# Mutating a minibinder against a bacterial dehydratase

The target is a bacterial dehydratase, an enzyme that removes water from its substrate; the sequence used may be just one domain of it.

Target sequence: MPGPGKTFDELSLGQVFLGGPRHVSRADIATFATVSGDHTALHCDDAYAATTPFRGVVAHGVLNLAVATGLAYDTGAFEGTVLAVRSMDVRFDRPVRPGDELRLRLKVLELDQRPKPDRGRVAFDVQLKNQEGRVVLSGRWSLLIRRQSG

The site lies along exposed strands and their adjoining loops, mixing nonpolar side chains with charged ones. A helical minibinder of 92 residues meets it with helices 1, 3 and 4.

Starting binder: MSEEEIRRYFKENYEELVREALKILRESGAVGEDEYERLSEEEKRELEEVLRKVYKRVIEVAKRLGKSEEEFKEFLFEEMIFAIMNFFRKRR

Backbone model:
């Protein structure tokens, strides 16, 4: 049974939520290639990837984004309270390799100053870091979050 | 920082680092307000051993990557927060 996440009224500017770590495996990459249909050799072919500047297979950038959303869920902050993802502004800062471990930090940047009775808009600063403390994905996510019933 | 300064930093700041990490985790809801205080002395020793392993790993990474003192301290604190969070998750 999921515990309740944070409602809009329970969020504060600068509040931090943490998810992870999560291992990114070759199996994850293969599964994502199947689900997405993106079988680009850089992600799927060791021999080809070894000839590129990355010198080996790297995860799809969008897989790293998907992992970040899963880590956001794992924070527990959004269980049953996120009504919609309004937008995501995303930078793919650094490659992720099989075996890397990813950690998510979300920080509340903005809170809707005129929320509706049942929901409010929240913007988060997003950083996804690897096991070496290096940012691999960053961005700004805008979510619509449920309020406590009045 | 020299090897000796790094070891002294962890030893001298352990309780403060744990307190600050718990503040963040409590505010997020990842750890309950009294969960740490309800740990047995054995469980507190287990947590300290977990954090000592994190500390050793962070030192090795920081040395390899040439992290500045400020970068090292930030990296250490972040890794400690995640380790503390997961320590409590495993006990639920």
């Amino acid at each position: 049974m999921p515990g309740p996440g944070k409602t809009f009224d329970e969020l504060s500017l600068g509040q931090v939520f943490l998810g992870g770590p999560r291992h990114v495996s070759r199996a994850d990459i293969a599964t994502f290639a199947t689900v997405s249909g993106d079988h680009t050799a850089l992600h799927c072919d060791d021999a080809y990837a070894a000839t590129t500047p990355f010198r080996g297979v790297v995860a799809h950038g969008v897989l790293n984004l998907a992992v970040a959303t899963g880590l956001a869920y794992d924070t527990g902050a959004f269980e049953g309270t996120v009504l919609a993802v309004r937008s995501m502004d995303v930078r793919f800062d650094r490659p992720v390799r099989p075996g890397d471990e990813l950690r998510l930090r979300l920080k509340v940047l903005e809170l809707d100053q005129r929320p509706k009775p049942d929901r409010g808009r929240v913007a988060f600063d997003v950083q996804l870091k690897n096991q070496e403390g290096r940012v691999v994905l960053s961005g700004r996510w805008s979510l619509l979050i449920r309020r406590q019933s009045g | 920082m020299s090897e000796e300064e790094i070891r002294r930093y962890f030893k001298e700041n352990y309780e403060e680092l744990v307190r600050e990490a718990l503040k963040i985790l409590r505010e997020s809801g990842a750890v309950g307000e009294d969960e740490y205080e309800r740990l047995s002395e054995e469980e507190k020793r287990e947590l300290e051993e977990v954090l000592r392993k994190v500390y050793k790993r962070v030192i090795e990474v920081a040395k390899r990557l040439g992290k500045s003192e400020e970068e090292f301290k930030e990296f250490l604190f972040e890794e400690m927060i995640f380790a503390i969070m997961n320590f409590f998750r495993k006990r639920r």

All structures and binding effects described here are computed predictions, not measurements. Every mutation is in the binder, and each mutant is built on and compared with the template, the best design up to that point.

## R57K and L65F

In helix 3, R57 sits near the like charge of target R103, while L65 packs against target E132 and R134. Incorporating R57K and L65F is predicted to reduce affinity, so the template stays.

K57 leaves the like-charge pairing in place, and F65 keeps E132 but loses R134. The rigid ring may fit this loop less well than leucine, though the two mutations cannot be separated.

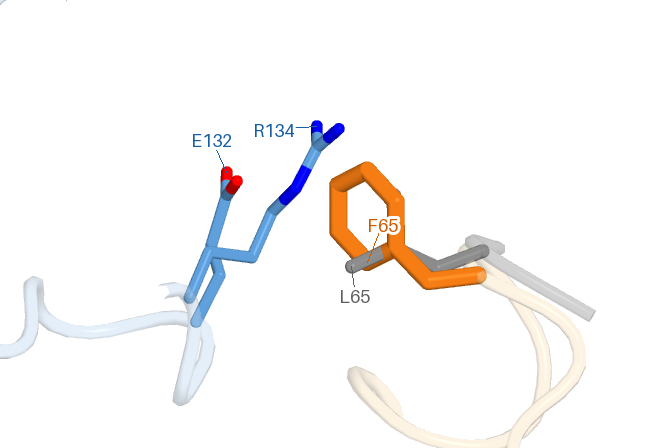
L65F beside target E132 and R134, with the old side chain in gray, the new one in orange and target residues in blue. The close-ups each come from a single predicted structure, whose polar contacts are dashed; the discussion ignores those that don't recur across predictions.

## E27D, E78F and R89K

E27 in helix 1 makes a backbone hydrogen bond to target Q15. In helix 4, E78 forms a salt bridge with target K129, and R89 grazes target G20 and D74. The models flag this mutant as probably tighter, and it becomes the template.

D27 keeps the hydrogen bond and also packs on Q15, while K89 only brushes D74. F78 trades the salt bridge for packing against target R103, R105 and K129, and binder F82 gains target G20. Arginine and lysine have long hydrocarbon stems that can cradle a ring, which plausibly helps, but no mutation is isolated here.

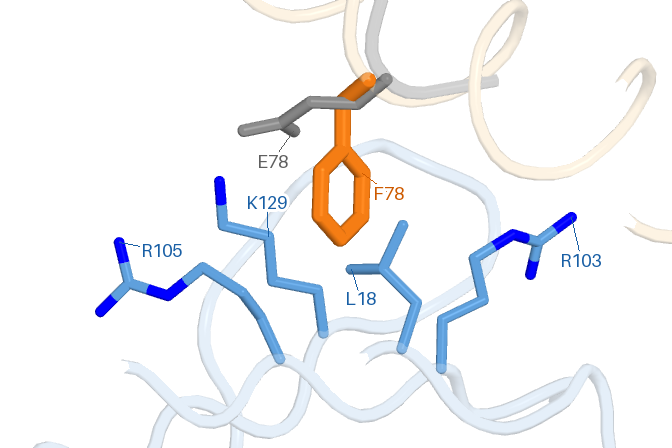
E78F with target L18, R103, R105 and K129.

## D27W and F75Y

D27 engages target Q15, and F75 in helix 4 lies on the target loop of Q131, E132 and G133. Computationally, the binder carrying D27W and F75Y binds far less favorably than the template.

No reliable pose emerges. Either the bulky tryptophan or a tyrosine hydroxyl pressed against the loop could be responsible.

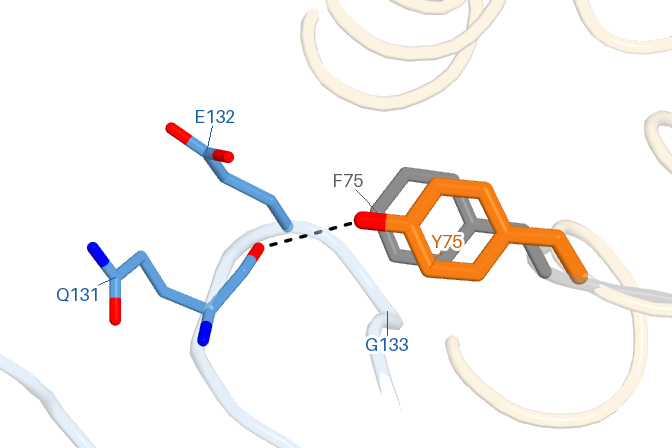
F75Y with target Q131, E132 and G133.

## R64W

R64 in helix 3 forms a salt bridge with target E132. Incorporating R64W is expected to reduce affinity sharply.

The mutant cannot be placed on the target with confidence. Tryptophan removes the charge that complements E132 and substitutes a broad, rigid ring, and both changes may count.

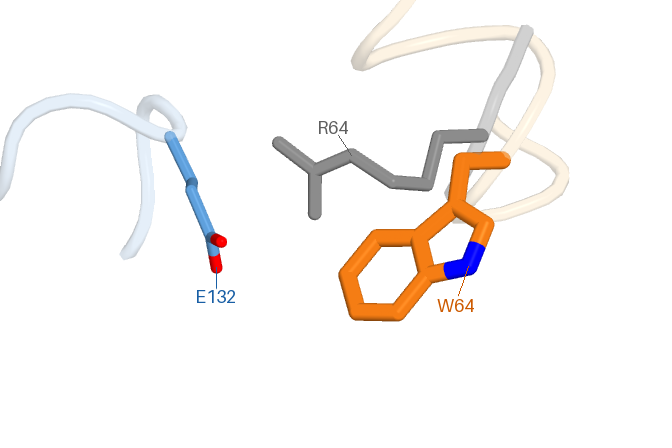
R64W with target E132.

## I59A and F82L

I59 in helix 3 has no lasting contact with the target, whereas F82 in helix 4 covers target L18, G19, G20 and R103. This pair is flagged as probably tighter in the models, and both mutations are carried forward.

A59 also stays off the interface. L82 retains L18, G19 and R103 but releases G20. Binder D27 adds hydrogen bonds to target K6 and Q15, while binder F75 and E79 stop packing on target Q131 and R103, respectively. Leucine may let the helices settle more comfortably, although an indirect effect of A59 is equally possible.

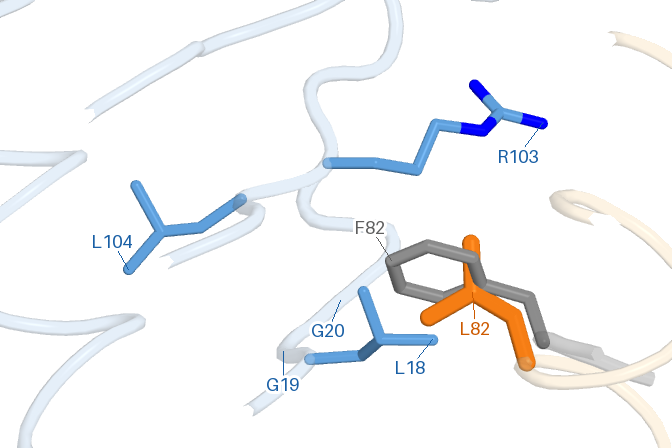
F82L with target L18, G19, G20, R103 and L104.

## F75Y, F78Y and E79R

Along helix 4, F75 packs on target E132 and G133, F78 rests on target L18, R103, R105 and K129, and E79 forms a salt bridge with R103. Computationally, the triple mutant binds much less favorably than the template.

It has no dependable pose. E79R would face an arginine with another positive charge, and the tyrosines add hydroxyls to packed surfaces. Any of these could contribute.

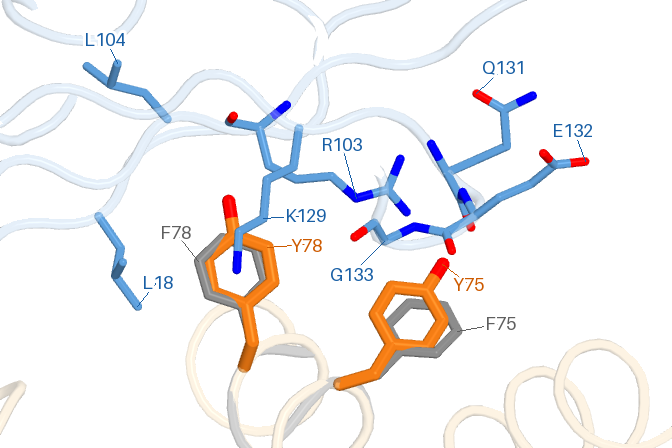
F78Y and F75Y, overlaid on the template's pose, with target L18, R103, L104, K129, Q131, E132 and G133.

## F75T

The ring of F75 covers target E132 and G133. Incorporating F75T is predicted to cause a large loss of affinity.

T75 only skims G133, and binder L65 loses target R134. Glycine leaves the loop backbone open to a flat ring, and threonine is probably too short to cover it.

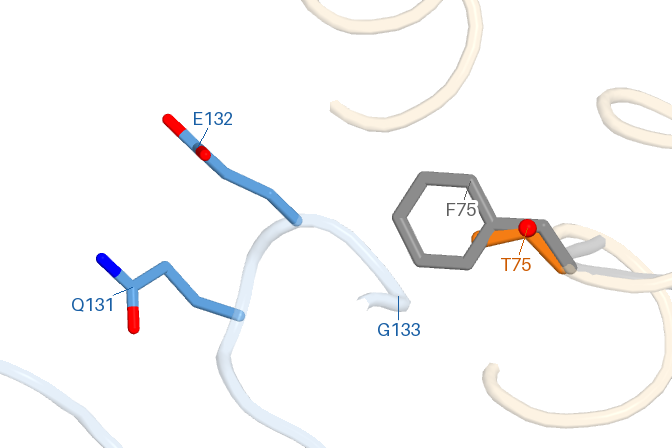
F75T with target Q131, E132 and G133.

## S28F, L82N and R92I

S28 in helix 1 packs on target F17, L82 lies over target L18, G19 and R103, and the terminal R92 scarcely reaches target M1. The prediction flags this mutant as probably far looser.

No convincing complex forms in the model. Phenylalanine may crowd the space that serine occupies, and asparagine puts a polar amide on a largely nonpolar patch, but the blame cannot be assigned.

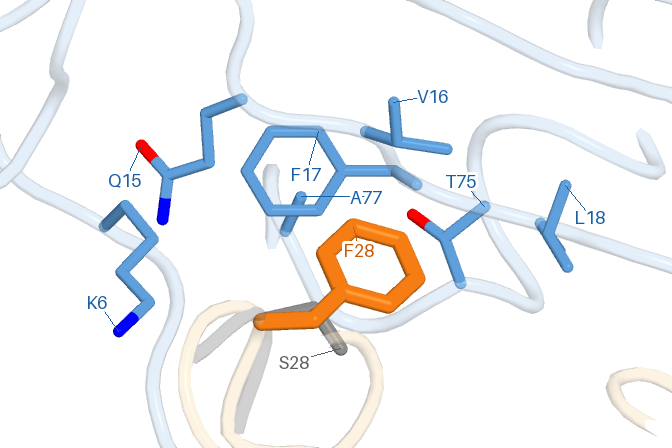
S28F, overlaid on the template's pose, with target K6, Q15, V16, F17, L18, T75 and A77.

## D27S and L65H

D27 hydrogen-bonds to target K6 and Q15 and packs on the latter, while L65 touches target E132 and R134. Computationally, the binder carrying D27S and L65H binds less favorably than the template.

S27 preserves the hydrogen bonds but not the packing. H65, like F65 earlier, loses R134. Binder R64 also loses its salt bridge to target E132, and binder K67 comes near the like charge of R134. A poorer fit around this loop is one plausible cause.

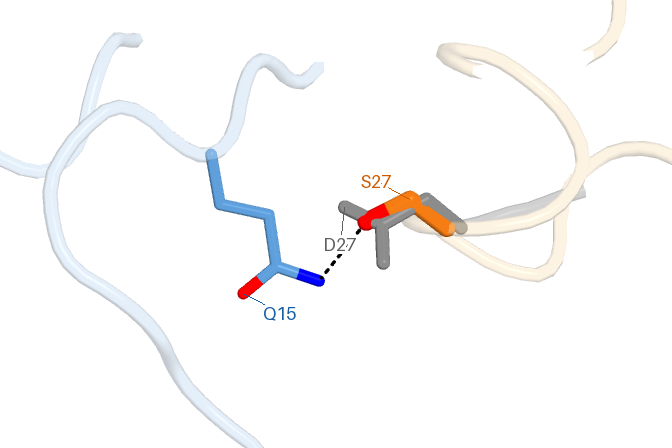
D27S with target Q15.

## K67Y, F75S and M85R

K67, in the loop after helix 3, hydrogen-bonds to the backbone of target E132. F75 packs on target E132 and G133, and M85 in helix 4 packs on target L18. Incorporating all three mutations is expected to reduce affinity greatly.

The pose becomes uncertain. The mutant replaces a flexible hydrogen-bond donor, removes a ring and sets a charge beside a leucine, so there are several possible causes.

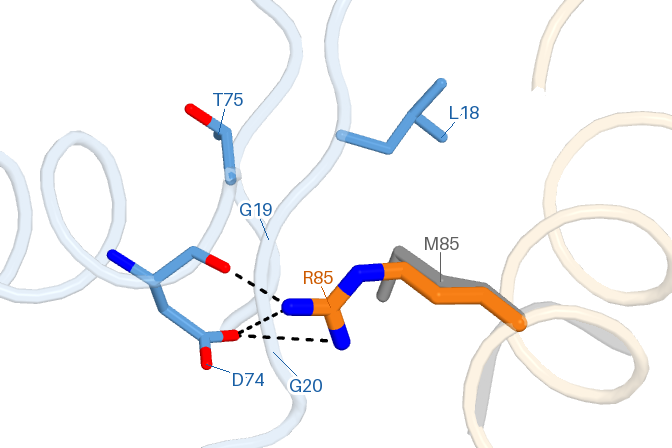
M85R with target L18, G19, G20, D74 and T75.

## V61G

V61 in helix 3 packs against target E132. The models flag V61G as probably much looser than the template.

G61 makes no stable contact. Binder F75 regains target Q131, but in helix 1, I24 loses target V16 and D27 loses part of its hold on target Q15. Glycine both removes packing and destabilizes helices, which may explain why the effects spread so far.

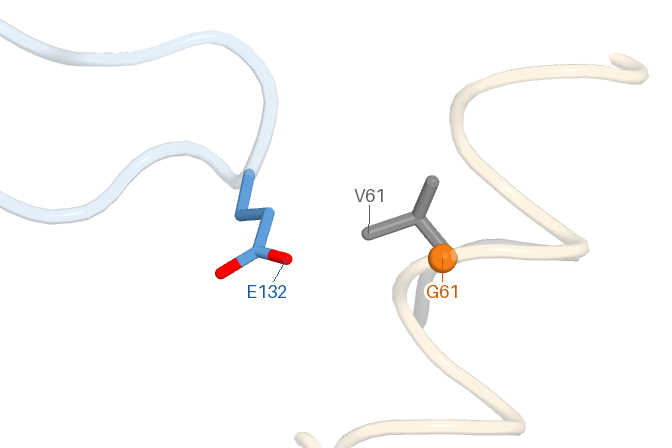
V61G with target E132.

## D27G, F78E and L82F

D27 engages target K6 and Q15, F78 spans target L18, R103, R105 and K129, and L82 covers target L18, G19 and R103. Computationally, this mutant, which restores the starting residues at 78 and 82, binds less favorably than the template.

G27 keeps only a backbone hydrogen bond to Q15. E78 recovers the K129 salt bridge at the expense of the ring's broad packing, while F82 touches the same residues as leucine. The result fits a preference for phenylalanine at 78, without isolating it.

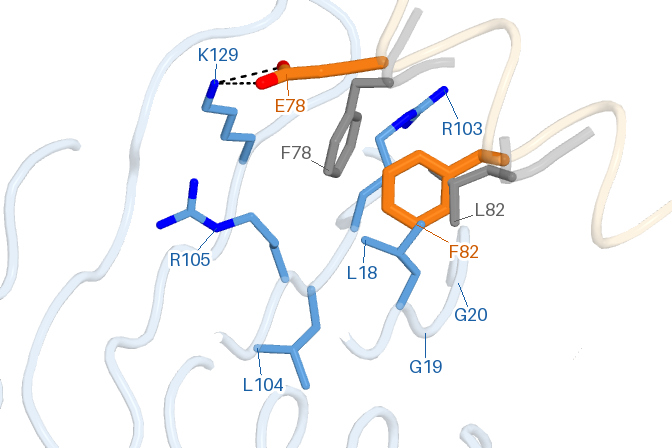
L82F and F78E with target L18, G19, G20, R103, L104, R105 and K129.

## V61Y, L65M and L82N

V61 and L65 both pack on target E132, with L65 also reaching target R134, and L82 sits on target L18, G19 and R103. Incorporating these mutations is predicted to weaken binding severely.

No trustworthy pose is found. Tyrosine may be too large for position 61, and N82 again appears in a mutant without a clear pose, though never on its own.

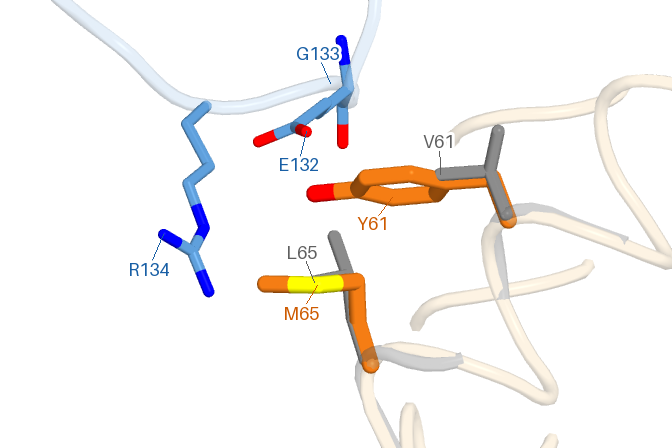
V61Y and L65M, overlaid on the template's pose, with target E132, G133 and R134.

## F75S

F75 lies across target E132 and G133, and here it is the only residue changed. F75S is flagged by the prediction as probably far looser.

S75 has no persistent contact, and binder I24 loses target V16. Together with F75T, this suggests that a small polar residue cannot replace the ring's coverage of the loop.

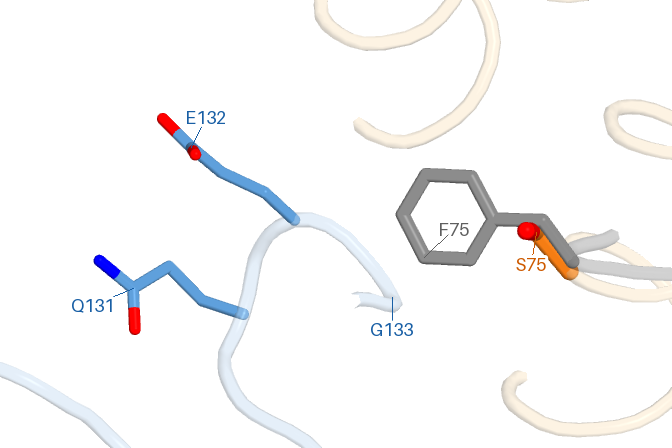
F75S with target Q131, E132 and G133.

## I81A

I81 in helix 4 packs on target L18. Computationally, the binder carrying I81A binds more favorably, and it becomes the template.

A81 hardly reaches L18, but binder E74 regains a salt bridge with target K129, and binder F75 again packs on target Q131. Binder F78, L82 and M85 still cover L18. Alanine may relieve crowding there, and it also suits a helix better than the branched isoleucine.

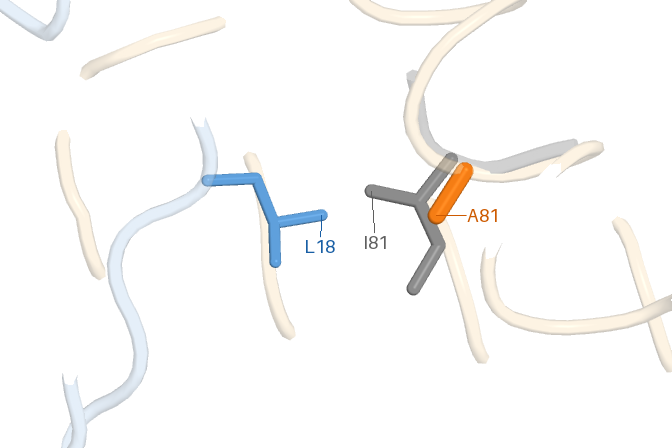
I81A with target L18.

## L25F

L25 in helix 1 makes only glancing contact with target L18. Incorporating L25F is expected to reduce affinity substantially.

F25 does pack on L18. Binder L82 gains target G20 and binder K89 hydrogen-bonds to the backbone of target D74, while binder F75 loses target Q131. These contacts do not explain so large a drop, though crowding around L18 is a possibility.

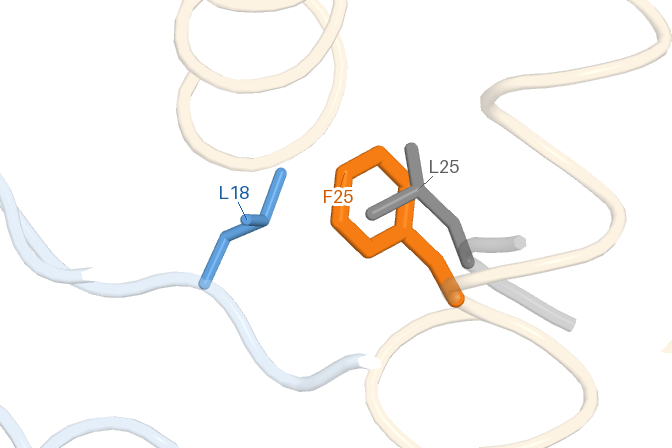
L25F with target L18.

## L82K

L82 packs on target L18, G19 and R103. The models flag L82K as probably far looser, and the template is kept.

The mutant has no well-defined pose. Lysine would bring a charge onto nonpolar surface, next to the positive R103, which likely makes it a poor match.

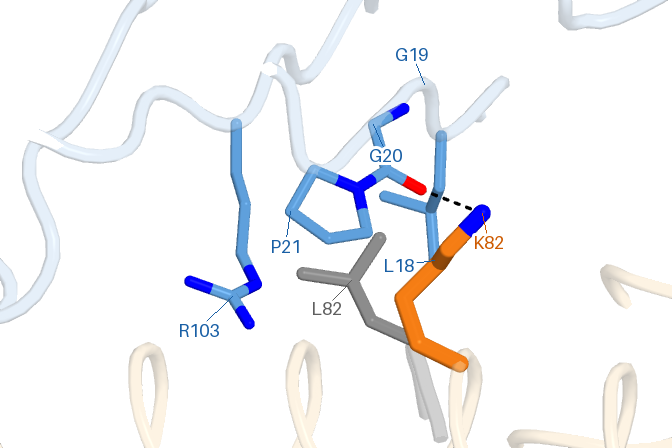
L82K with target L18, G19, G20, P21 and R103.

## The resulting design and what the target favors

The best design overall is the I81A mutant, which carries E27D, I59A, E78F, I81A, F82L and R89K. It is predicted to bind far better than the starting binder, with a confidently modelled interface.

Final binder: MSEEEIRRYFKENYEELVREALKILRDSGAVGEDEYERLSEEEKRELEEVLRKVYKRVAEVAKRLGKSEEEFKEFLFFEMALAIMNFFKKRR

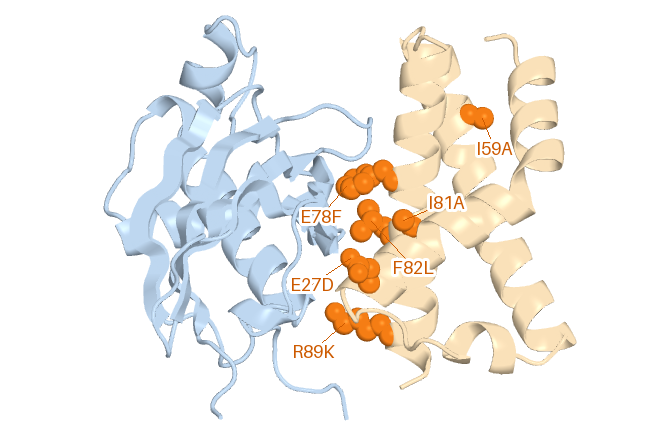
The final complex, with the target in pale blue, the binder in pale orange and side chains that differ from the start as orange spheres.

The predictions favor a largely nonpolar face on helix 4. Binder F75 covers the target loop from Q131 to G133, F78 lies against the stems of target R103, R105 and K129, and L82 and M85 cover target L18. The evidence is most direct for keeping a large side chain at 75 and avoiding lysine at 82; the support for F78, and for leucine over phenylalanine at 82, comes from combined mutations.

Around target E132, the models favor compact aliphatic packing from V61 and L65 and a positive charge at 64, with K67 bonding to the target backbone. The acidic binder residues E74 and E79 pair with target K129 and R103. Binder I24, D27 and S28 hold the target strand from Q15 to F17, and N86 bonds to the backbone of target G20.

The changes to avoid, on these predictions, are small polar residues at 75, glycine at 61, tryptophan at 64 and extra bulk near target L18. There, the smaller alanine is favored at 81 and the larger phenylalanine disfavored at 25, so fit appears to matter more than added contact.